Designing a minibinder against a Desulfovibrio TonB family protein

A proline set in a strand is the landmark of this site on a TonB family protein from an unclassified Desulfovibrio. Nonpolar side chains surround it, a helix runs alongside, and charged residues lie around the edges.

The target sequence, which may be one domain of the protein, is: GVPGGVVGGVVGGSTDVPATARNMALSKIVNAVERYKNYPKQARRIGAEGLAMLLVSVDAQGRVTVSSLQKSSGQASLDSATRELGEKLAGLDTGVRGAAFSVCVPVEYKLK

The starting binder, 67 residues long, is: MDLMIRIILLFLKILRKRNVSFEELDEALEKIKEYLKKHFPDEEADDIYNYFYYKAQTVKEERRKAQ

Here is the predicted structure of the unmutated complex.
């Protein structure tokens, strides 16, 4: 269920997308990120960890178009893996239609 | 280190606590929501809060299945 209060903003440049629709798209994108994320073996071997921020763009038909690295993880191999993840997101159907928008998604690489 | 990254890492650390209760997760979500709204533009704060909410619900779901 949706917690009380505001669920995703209907604010800024893409105000035509309802807050609940934006939140639904975000949850699908986060799920896909976890599915497609690949911790590079060399990064794992040397214990490299980090958090990158991926900017994910969605078109008016609800499909992911482009993703770009908004913030570096601090590790080149993890940044490369995050860019590859973004390429795999292209074409993902978020189920949200109306207007184009972008969301910023954290991508964490953490060893257990 | 960037403030947003610090907030995200802090919340993810809370999610990894082995005995974190559902009440502790809900409390952390409310505190972080307030902090995000105070320091960041509404759309950015909402997106990151919804990311945290989704992650917390995933943890709760996994614990319910394990019972």
């Amino acid at each position: 269920g949706v917690p009380g209060g505001v669920v995703g903003g209907v604010v800024g440049g893409s105000t035509d997308v309802p807050a609940t629709a934006r939140n639904m798209a975000l949850s699908k994108i986060v799920n896909a990120v976890e599915r497609y994320k690949n911790y590079p073996k060399q990064a794992r071997r040397i214990g490299a960890e980090g958090l990158a921020m991926l900017l994910v763009s969605v078109d008016a038909q609800g499909r992911v178009t482009v993703s770009s690295l908004q913030k570096s993880s601090g590790q080149a191999s993890l940044d490369s893996a995050t860019r590859e993840l973004g390429e795999k997101l292209a074409g993902l159907d978020t189920g949200v239609r109306g207007a184009a928008f972008s969301v910023c998604v954290p991508v964490e690489y953490k060893l257990k | 280190m960037d403030l947003m990254i610090r907030i995200i890492l802090l919340f993810l650390k809370i999610l990894r606590k082995r005995n974190v209760s559902f009440e502790e997760l809900d409390e952390a979500l409310e505190k972080i929501k307030e902090y995000l709204k105070k320091h960041f533009p509404d759309e950015e704060a909402d997106d990151i809060y919804n990311y945290f909410y989704y992650k917390a619900q995933t943890v709760k779901e996994e614990r319910r299945k394990a019972q």

The binder meets the site mainly through its first and third helices. Each variant is made from the best design so far, called the reference, and compared with it. All structures and binding effects here come from computation rather than measurement.

Would I8K give a better binder? Ile8, in the binder's first helix, rests against the target's Leu51, Met53 and Pro106. No, the prediction is a far worse binder. The variant has no reliable placement on the target, probably because lysine brings a charge into a nonpolar patch, where it would have to shed water with little in return.

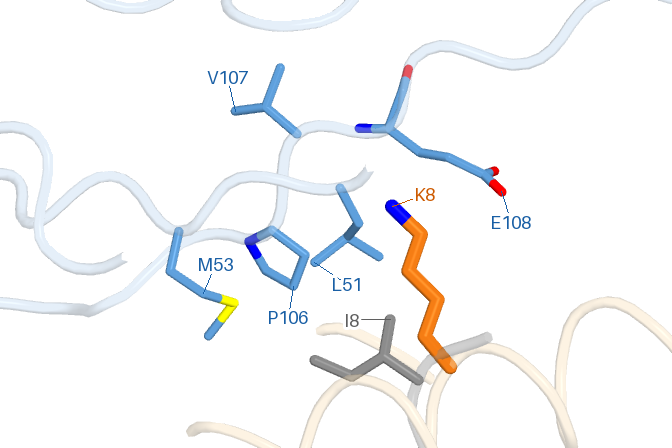
I8K laid onto the reference pose near target Leu51, Met53 and Pro106, with the old side chain gray, the new one orange and target residues blue. Throughout, dashed lines are the polar contacts of just the one model drawn; the text goes by what most predictions agree on, which may be fewer bonds.

Where does Y53Q stand relative to the reference? The binder's Tyr53, in the third helix, hydrogen bonds to the backbone of target Gly1. The variant is predicted to be about level and is not kept. Glutamine makes no lasting target contact, which suggests that the bond to this glycine-rich, probably mobile tail is worth little.

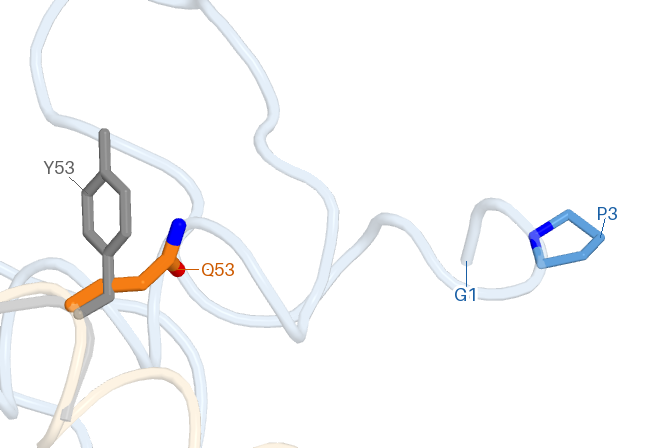
Y53Q beside target Gly1 and Pro3.

Do K33Y, Y51L and K55H together help or hurt? The binder's Lys33, in the second helix, has no regular partner on the target. In the third helix, Tyr51 lies against target Val30 and Pro106, and Lys55 forms a salt bridge with target Glu34. They hurt predicted binding badly, leaving no dependable model of the complex. Losing the broad ring or the charge pair could be responsible, but the effects cannot be separated.

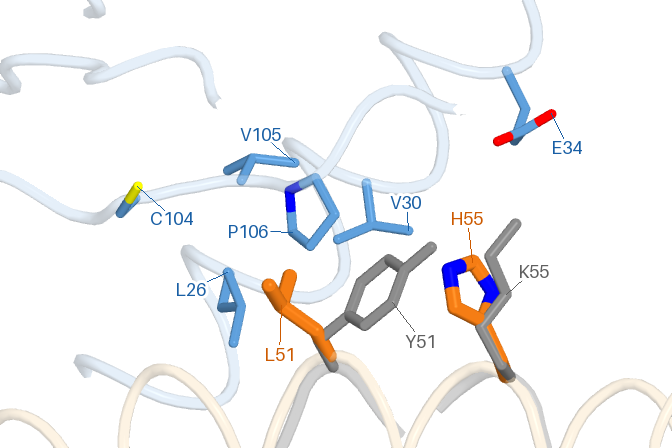
Y51L and K55H laid onto the reference pose near target Val30, Glu34 and Pro106.

Would I8V improve on the reference? This again replaces the binder isoleucine that touches target Leu51, Met53 and Pro106. Yes, it gives a better predicted binder and becomes the reference. Val8 keeps the contacts with Leu51 and Pro106 and gives up Met53. The contacts alone do not explain the gain, though a side chain that is still nonpolar but one carbon smaller may let the helix settle more comfortably.

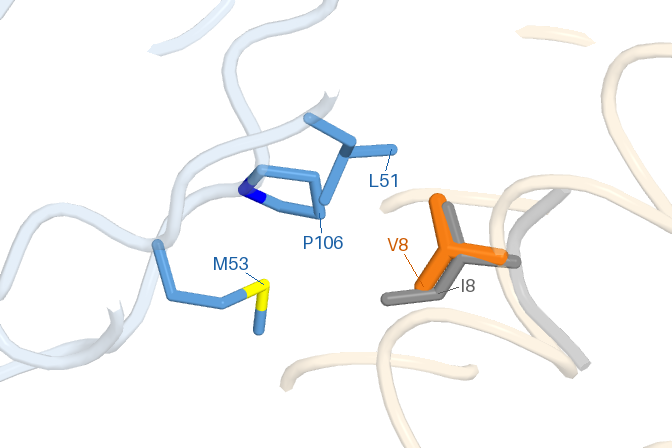
I8V beside target Leu51, Met53 and Pro106.

How does a variant with L12I, N50L and Y54M compare? The binder's Leu12, in the first helix, touches target Glu108. In the third, Asn50 meets target Asn23, and Tyr54 covers target Ser27 and Val30. It is computed to fall far behind, with no trustworthy bound arrangement. Isoleucine branches closer to the backbone than leucine and methionine lacks tyrosine's flat ring, so shape may be the trouble, but no single substitution can be blamed.

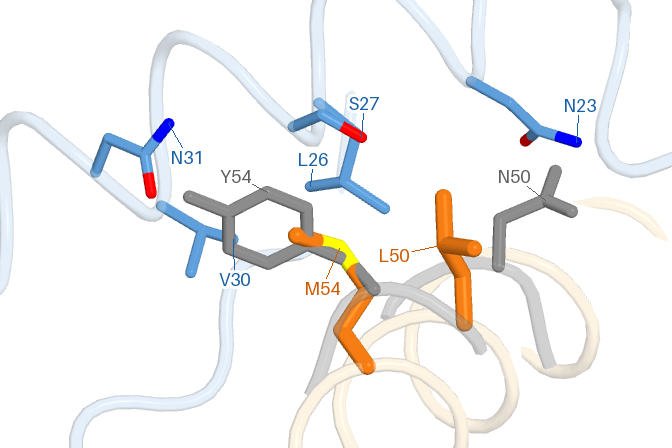
Y54M and N50L near target Asn23, Leu26, Ser27 and Val30.

Does D2S help or hurt? Asp2, in the loop at the start of the binder, lies against target Lys71 and forms a salt bridge with it. The substitution greatly hurts predicted binding. Serine only grazes the lysine, and a new hydrogen bond from binder Tyr54 to target Asn31 does not make up the difference. The lost charge pair is the likely cause.

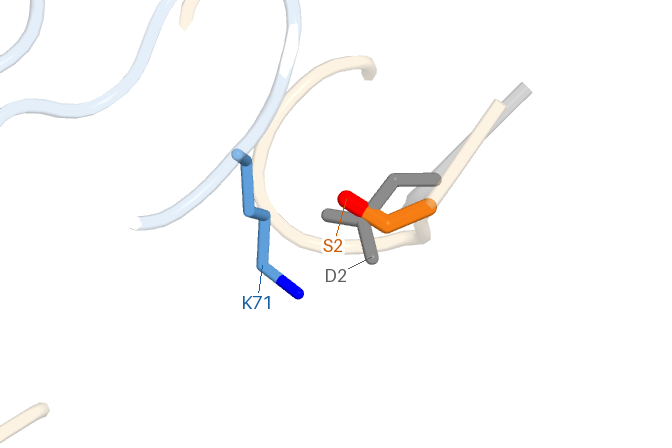
D2S beside target Lys71.

Would combining L12I, N50L and K55Y make a better binder? The binder's Leu12 and Asn50 touch target Glu108 and Asn23 respectively, while its Lys55 pairs with target Glu34. No, it is predicted to be much worse, and its position on the target is uncertain. Tyrosine cannot replace the salt bridge, but L12I and N50L also appear together in an earlier losing variant, so they remain under suspicion too.

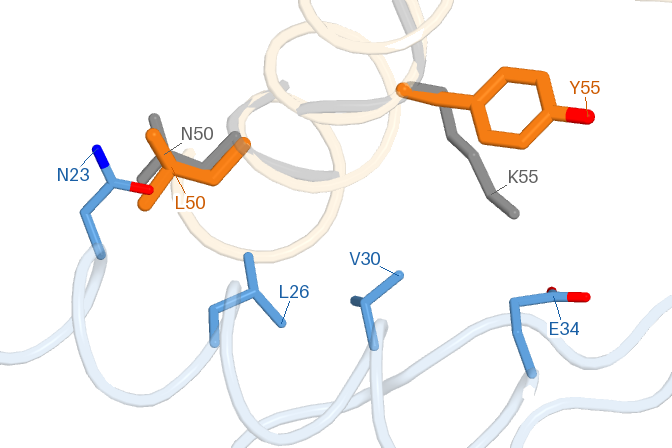
K55Y and N50L laid onto the reference pose near target Asn23, Leu26, Val30 and Glu34.

Where do R16M, D47E and Y54H leave the design? Arg16, in the binder's first helix, forms a salt bridge with target Glu108 and touches target Lys110. Asp47, in the third, pairs with target Arg22 and touches target Val103, while binder Tyr54 covers target Ser27 and Val30. They leave it far behind in predicted binding. No convincing complex emerges, so removing a charge, lengthening the acid and shrinking the ring all remain possible causes.

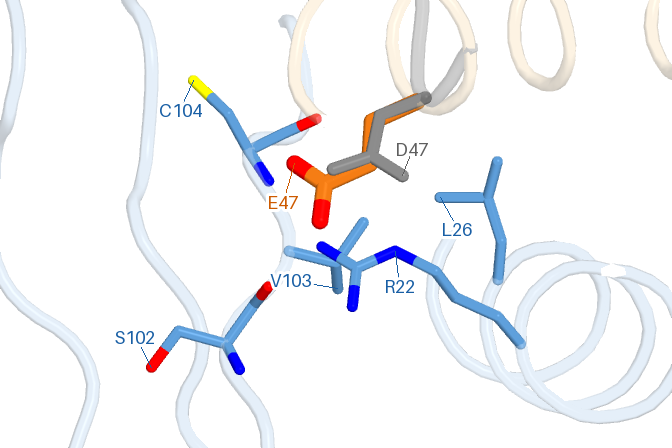
D47E laid onto the reference pose near target Arg22, Leu26, Val103 and Cys104.

Is the set D47E, Y51I and Y54M a help or a hindrance? All lie along the binder's third helix, where Asp47 meets target Arg22 and Val103, and the tyrosines between them cover target Ser27, Val30 and Pro106. It is a severe hindrance to modelled binding, and the variant cannot be placed with confidence. Stripping both rings from one face may leave a poor fit, although the longer acid could also contribute.

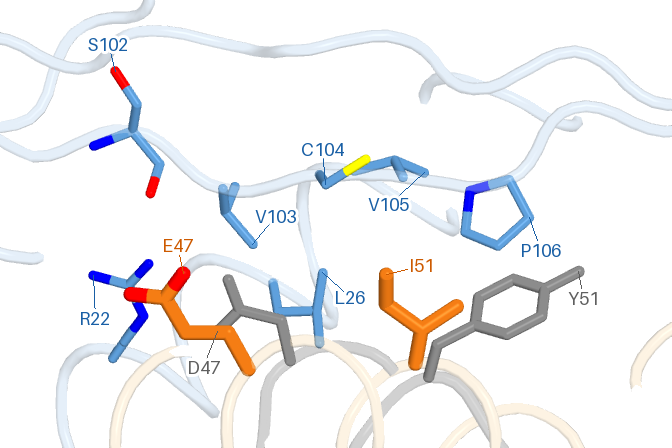
D47E and Y51I laid onto the reference pose near target Arg22, Val103 and Pro106.

Would D2I be an improvement? The binder's Asp2 is the salt-bridge partner of target Lys71. No, a far worse binder is predicted, with no reliable bound structure. Since both a small polar residue and a nonpolar one fare badly here, the negative charge is probably what matters.

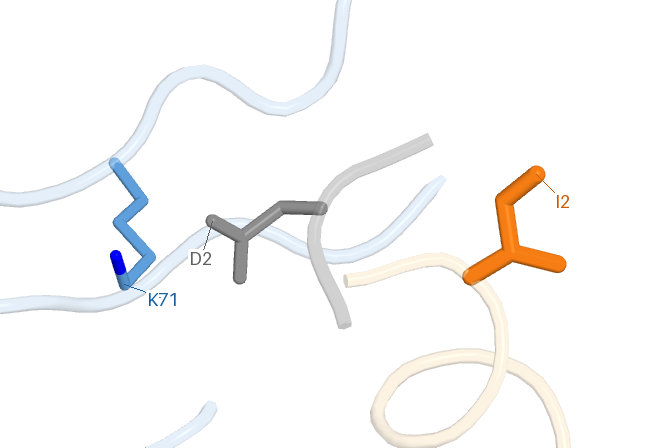
D2I laid onto the reference pose beside target Lys71.

Where does L12K stand? The binder's Leu12 leans on target Glu108 from the first helix. It stands far behind the reference in the prediction. A lysine near a glutamate might suggest a salt bridge, but no credible complex forms to show one. Leucine's nonpolar bulk may suit this spot better, particularly as binder Arg16 already pairs with that glutamate.

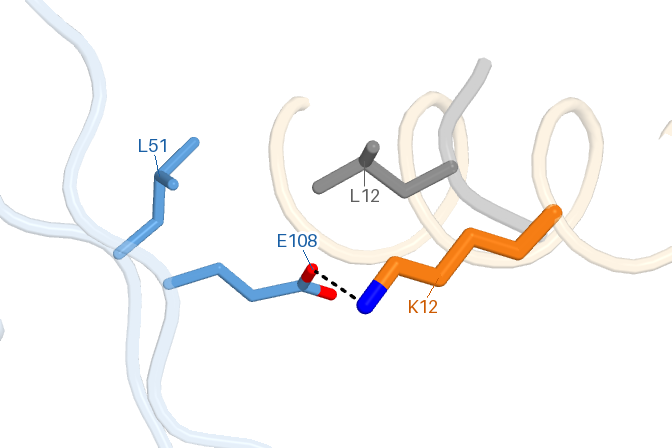
L12K near target Leu51 and Glu108.

Does L9W help or hurt? Leu9, in the binder's first helix, touches target Leu51. It hurts computed binding by a wide margin. Tryptophan reaches target Gly50 as well as Leu51, but elsewhere binder Glu43 loses its salt bridge to target Arg22. The large ring may shift the whole binder, so that extra local contact comes at a cost across the interface.

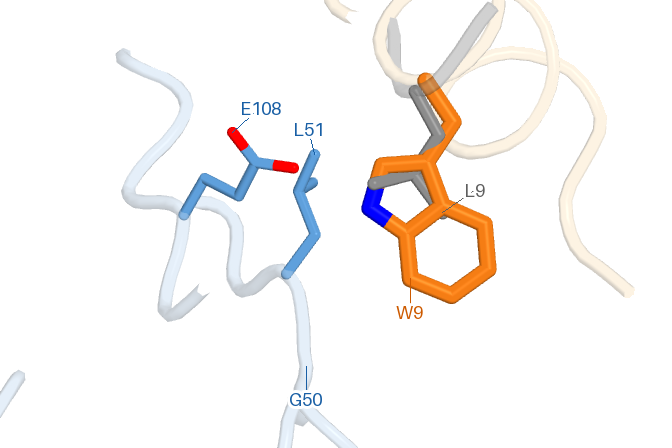
L9W beside target Gly50, Leu51 and Glu108.

Would N50F give a better binder? Asn50, in the binder's third helix, touches target Asn23. Yes, predicted binding improves, and N50F joins I8V in the reference. Phenylalanine keeps that contact and extends to target Leu26, while binder Tyr54 now touches and hydrogen bonds to target Asn31. Covering the nonpolar leucine with a ring is a plausible source of the gain.

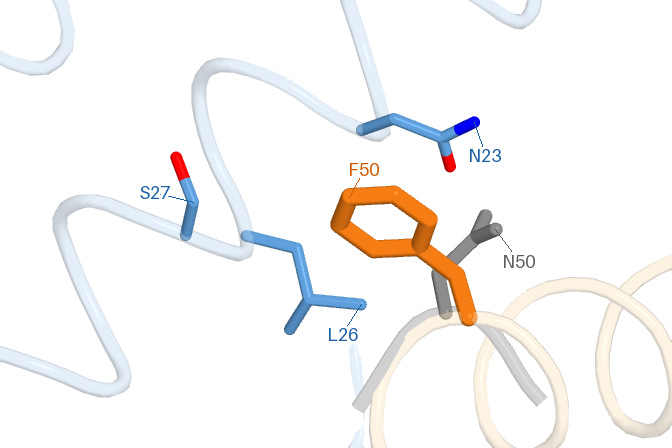
N50F beside target Asn23, Leu26 and Ser27.

How does M4L compare with this reference? Met4, in the binder's first helix, sits against target Met53. The variant is predicted to trail far behind. Leucine touches target Val7 instead, and binder Ile48 loses contact with target Pro106. Methionine's longer, flexible chain may fit against the strand in a way that branched leucine cannot.

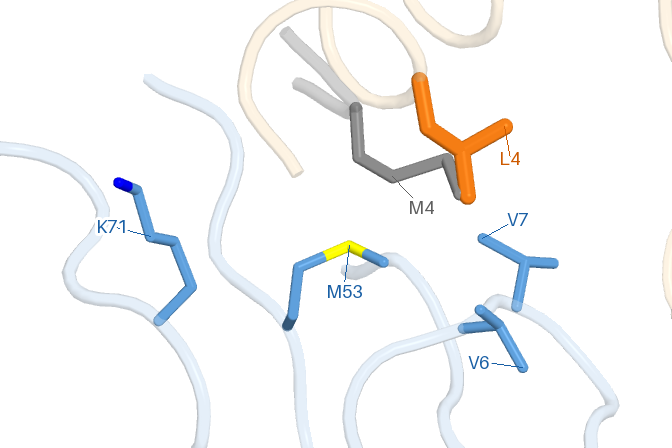
M4L near target Val7, Met53 and Lys71.

Does L9Q help or hurt? The binder's Leu9 rests on target Leu51. It does neither to any clear degree in the prediction, so leucine stays. Glutamine still touches Leu51, and binder Arg16 comes close to the similarly charged target Lys110. Taken with L9W, this suggests that size matters more than polarity at position 9.

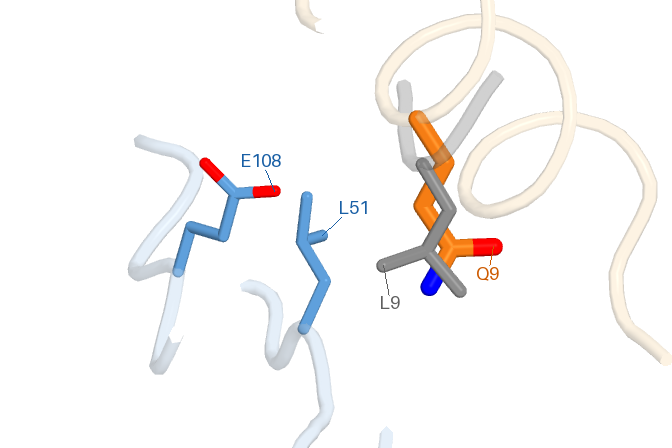
L9Q beside target Leu51 and Glu108.

Would K33R, E43L and Y54L together improve the binder? Its Lys33 makes no lasting target contact, and its Glu43, in the third helix, forms a salt bridge with target Arg22. Its Tyr54 touches target Ser27, Val30 and Asn31, hydrogen bonding to the last. Yes, the result is a better predicted binder, and all three are carried forward.

Arg33 still has no steady partner, Leu43 lies against Arg22 without the charge pair, and Leu54 keeps Ser27 and Val30 but releases Asn31. Binder Asp47 gains contact with target Leu26 and Val103 and a hydrogen bond to the backbone of target Cys104. Closer seating around Asp47 may explain the gain, though no one substitution can take the credit.

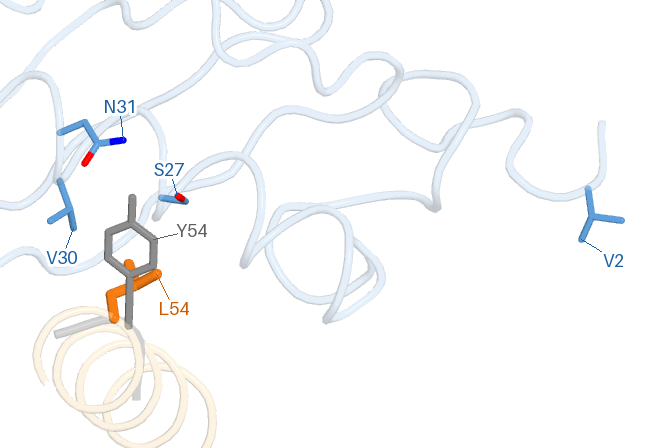
Y54L near target Ser27, Val30 and Asn31.

Where does I5A stand? Ile5, in the binder's first helix, contacts target Leu51 and Lys71. It is predicted to fall behind the reference. Alanine scarcely reaches Leu51. Binder Asp47 also loses its contact with target Leu26 and its bond to target Cys104, and binder Ile48 parts from target Met53. Isoleucine's bulk therefore seems to help position both contacting helices.

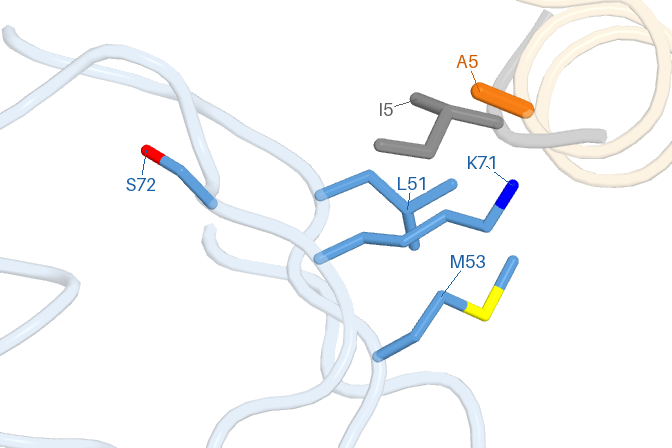
I5A near target Leu51, Met53 and Lys71.

Do L43D, D47V and Y51I help or hurt? The binder's Leu43 touches target Arg22, its Asp47 engages target Arg22, Leu26, Val103 and Cys104, and its Tyr51 covers target Val30 and Pro106. They hurt predicted binding greatly.

Asp43 only brushes target Thr15 and Arg22. Val47 stays against Arg22, Leu26 and Val103 but makes neither the salt bridge nor the backbone hydrogen bond. Ile51 keeps Pro106 and trades Val30 for target Leu26 and Val105. Binder Ile5 gains target Met53, but binder Met4 and Ile48 lose it, and Ile48 also leaves Pro106. The missing polar bonds and rearranged packing are both plausible causes.

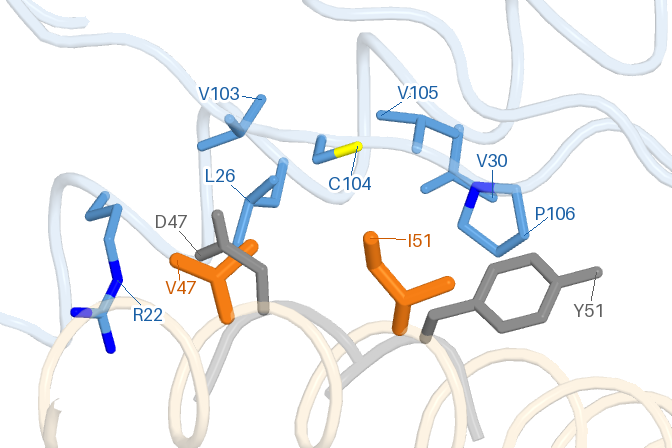
D47V and Y51I near target Arg22, Leu26, Val103, Val105 and Pro106.

The best design overall carries I8V, K33R, E43L, N50F and Y54L. It is predicted to bind far better than the starting design, and its interface is modelled with confidence.

Its sequence is: MDLMIRIVLLFLKILRKRNVSFEELDEALEKIREYLKKHFPDLEADDIYFYFYLKAQTVKEERRKAQ

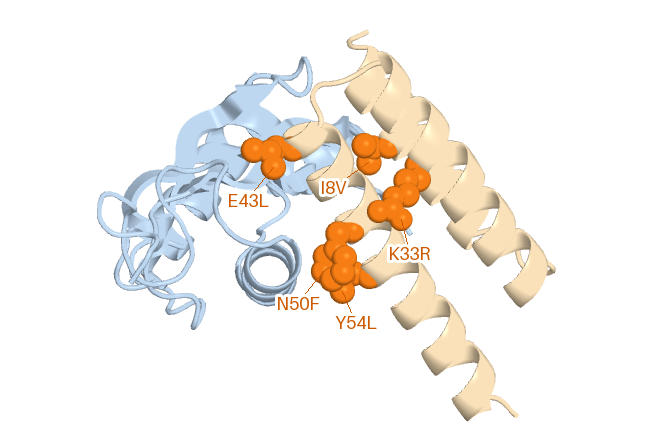
The whole final complex, with the target pale blue, the binder pale orange and the side chains that differ from the start as orange spheres.

What does this target want from a binder? Along the first helix, the predictions favor carefully sized nonpolar side chains over the target's strands: methionine at 4, isoleucine at 5, valine at 8 and leucine at 12. Position 9 accepts leucine or glutamine, and position 2 favors aspartate opposite target Lys71.

Along the third helix, they favor phenylalanine at 50, reaching target Leu26. Leucines at 43 and 54 do well in combination with Arg33, while position 53 takes glutamine as readily as tyrosine. The best design also keeps Ile48 and Tyr51 on target Pro106, and Arg16, Asp47 and Lys55 paired with target Glu108, Arg22 and Glu34 respectively. These are sensible to preserve, although Ile48 is untested and the others are changed only in groups, all of which fare badly.

The predictions argue against lysine at binder position 8 or 12, tryptophan at 9, leucine at 4, alanine at 5 and loss of the negative charge at 2. Overall, they favor a snug nonpolar center around the target's proline, with complementary charges at the edges.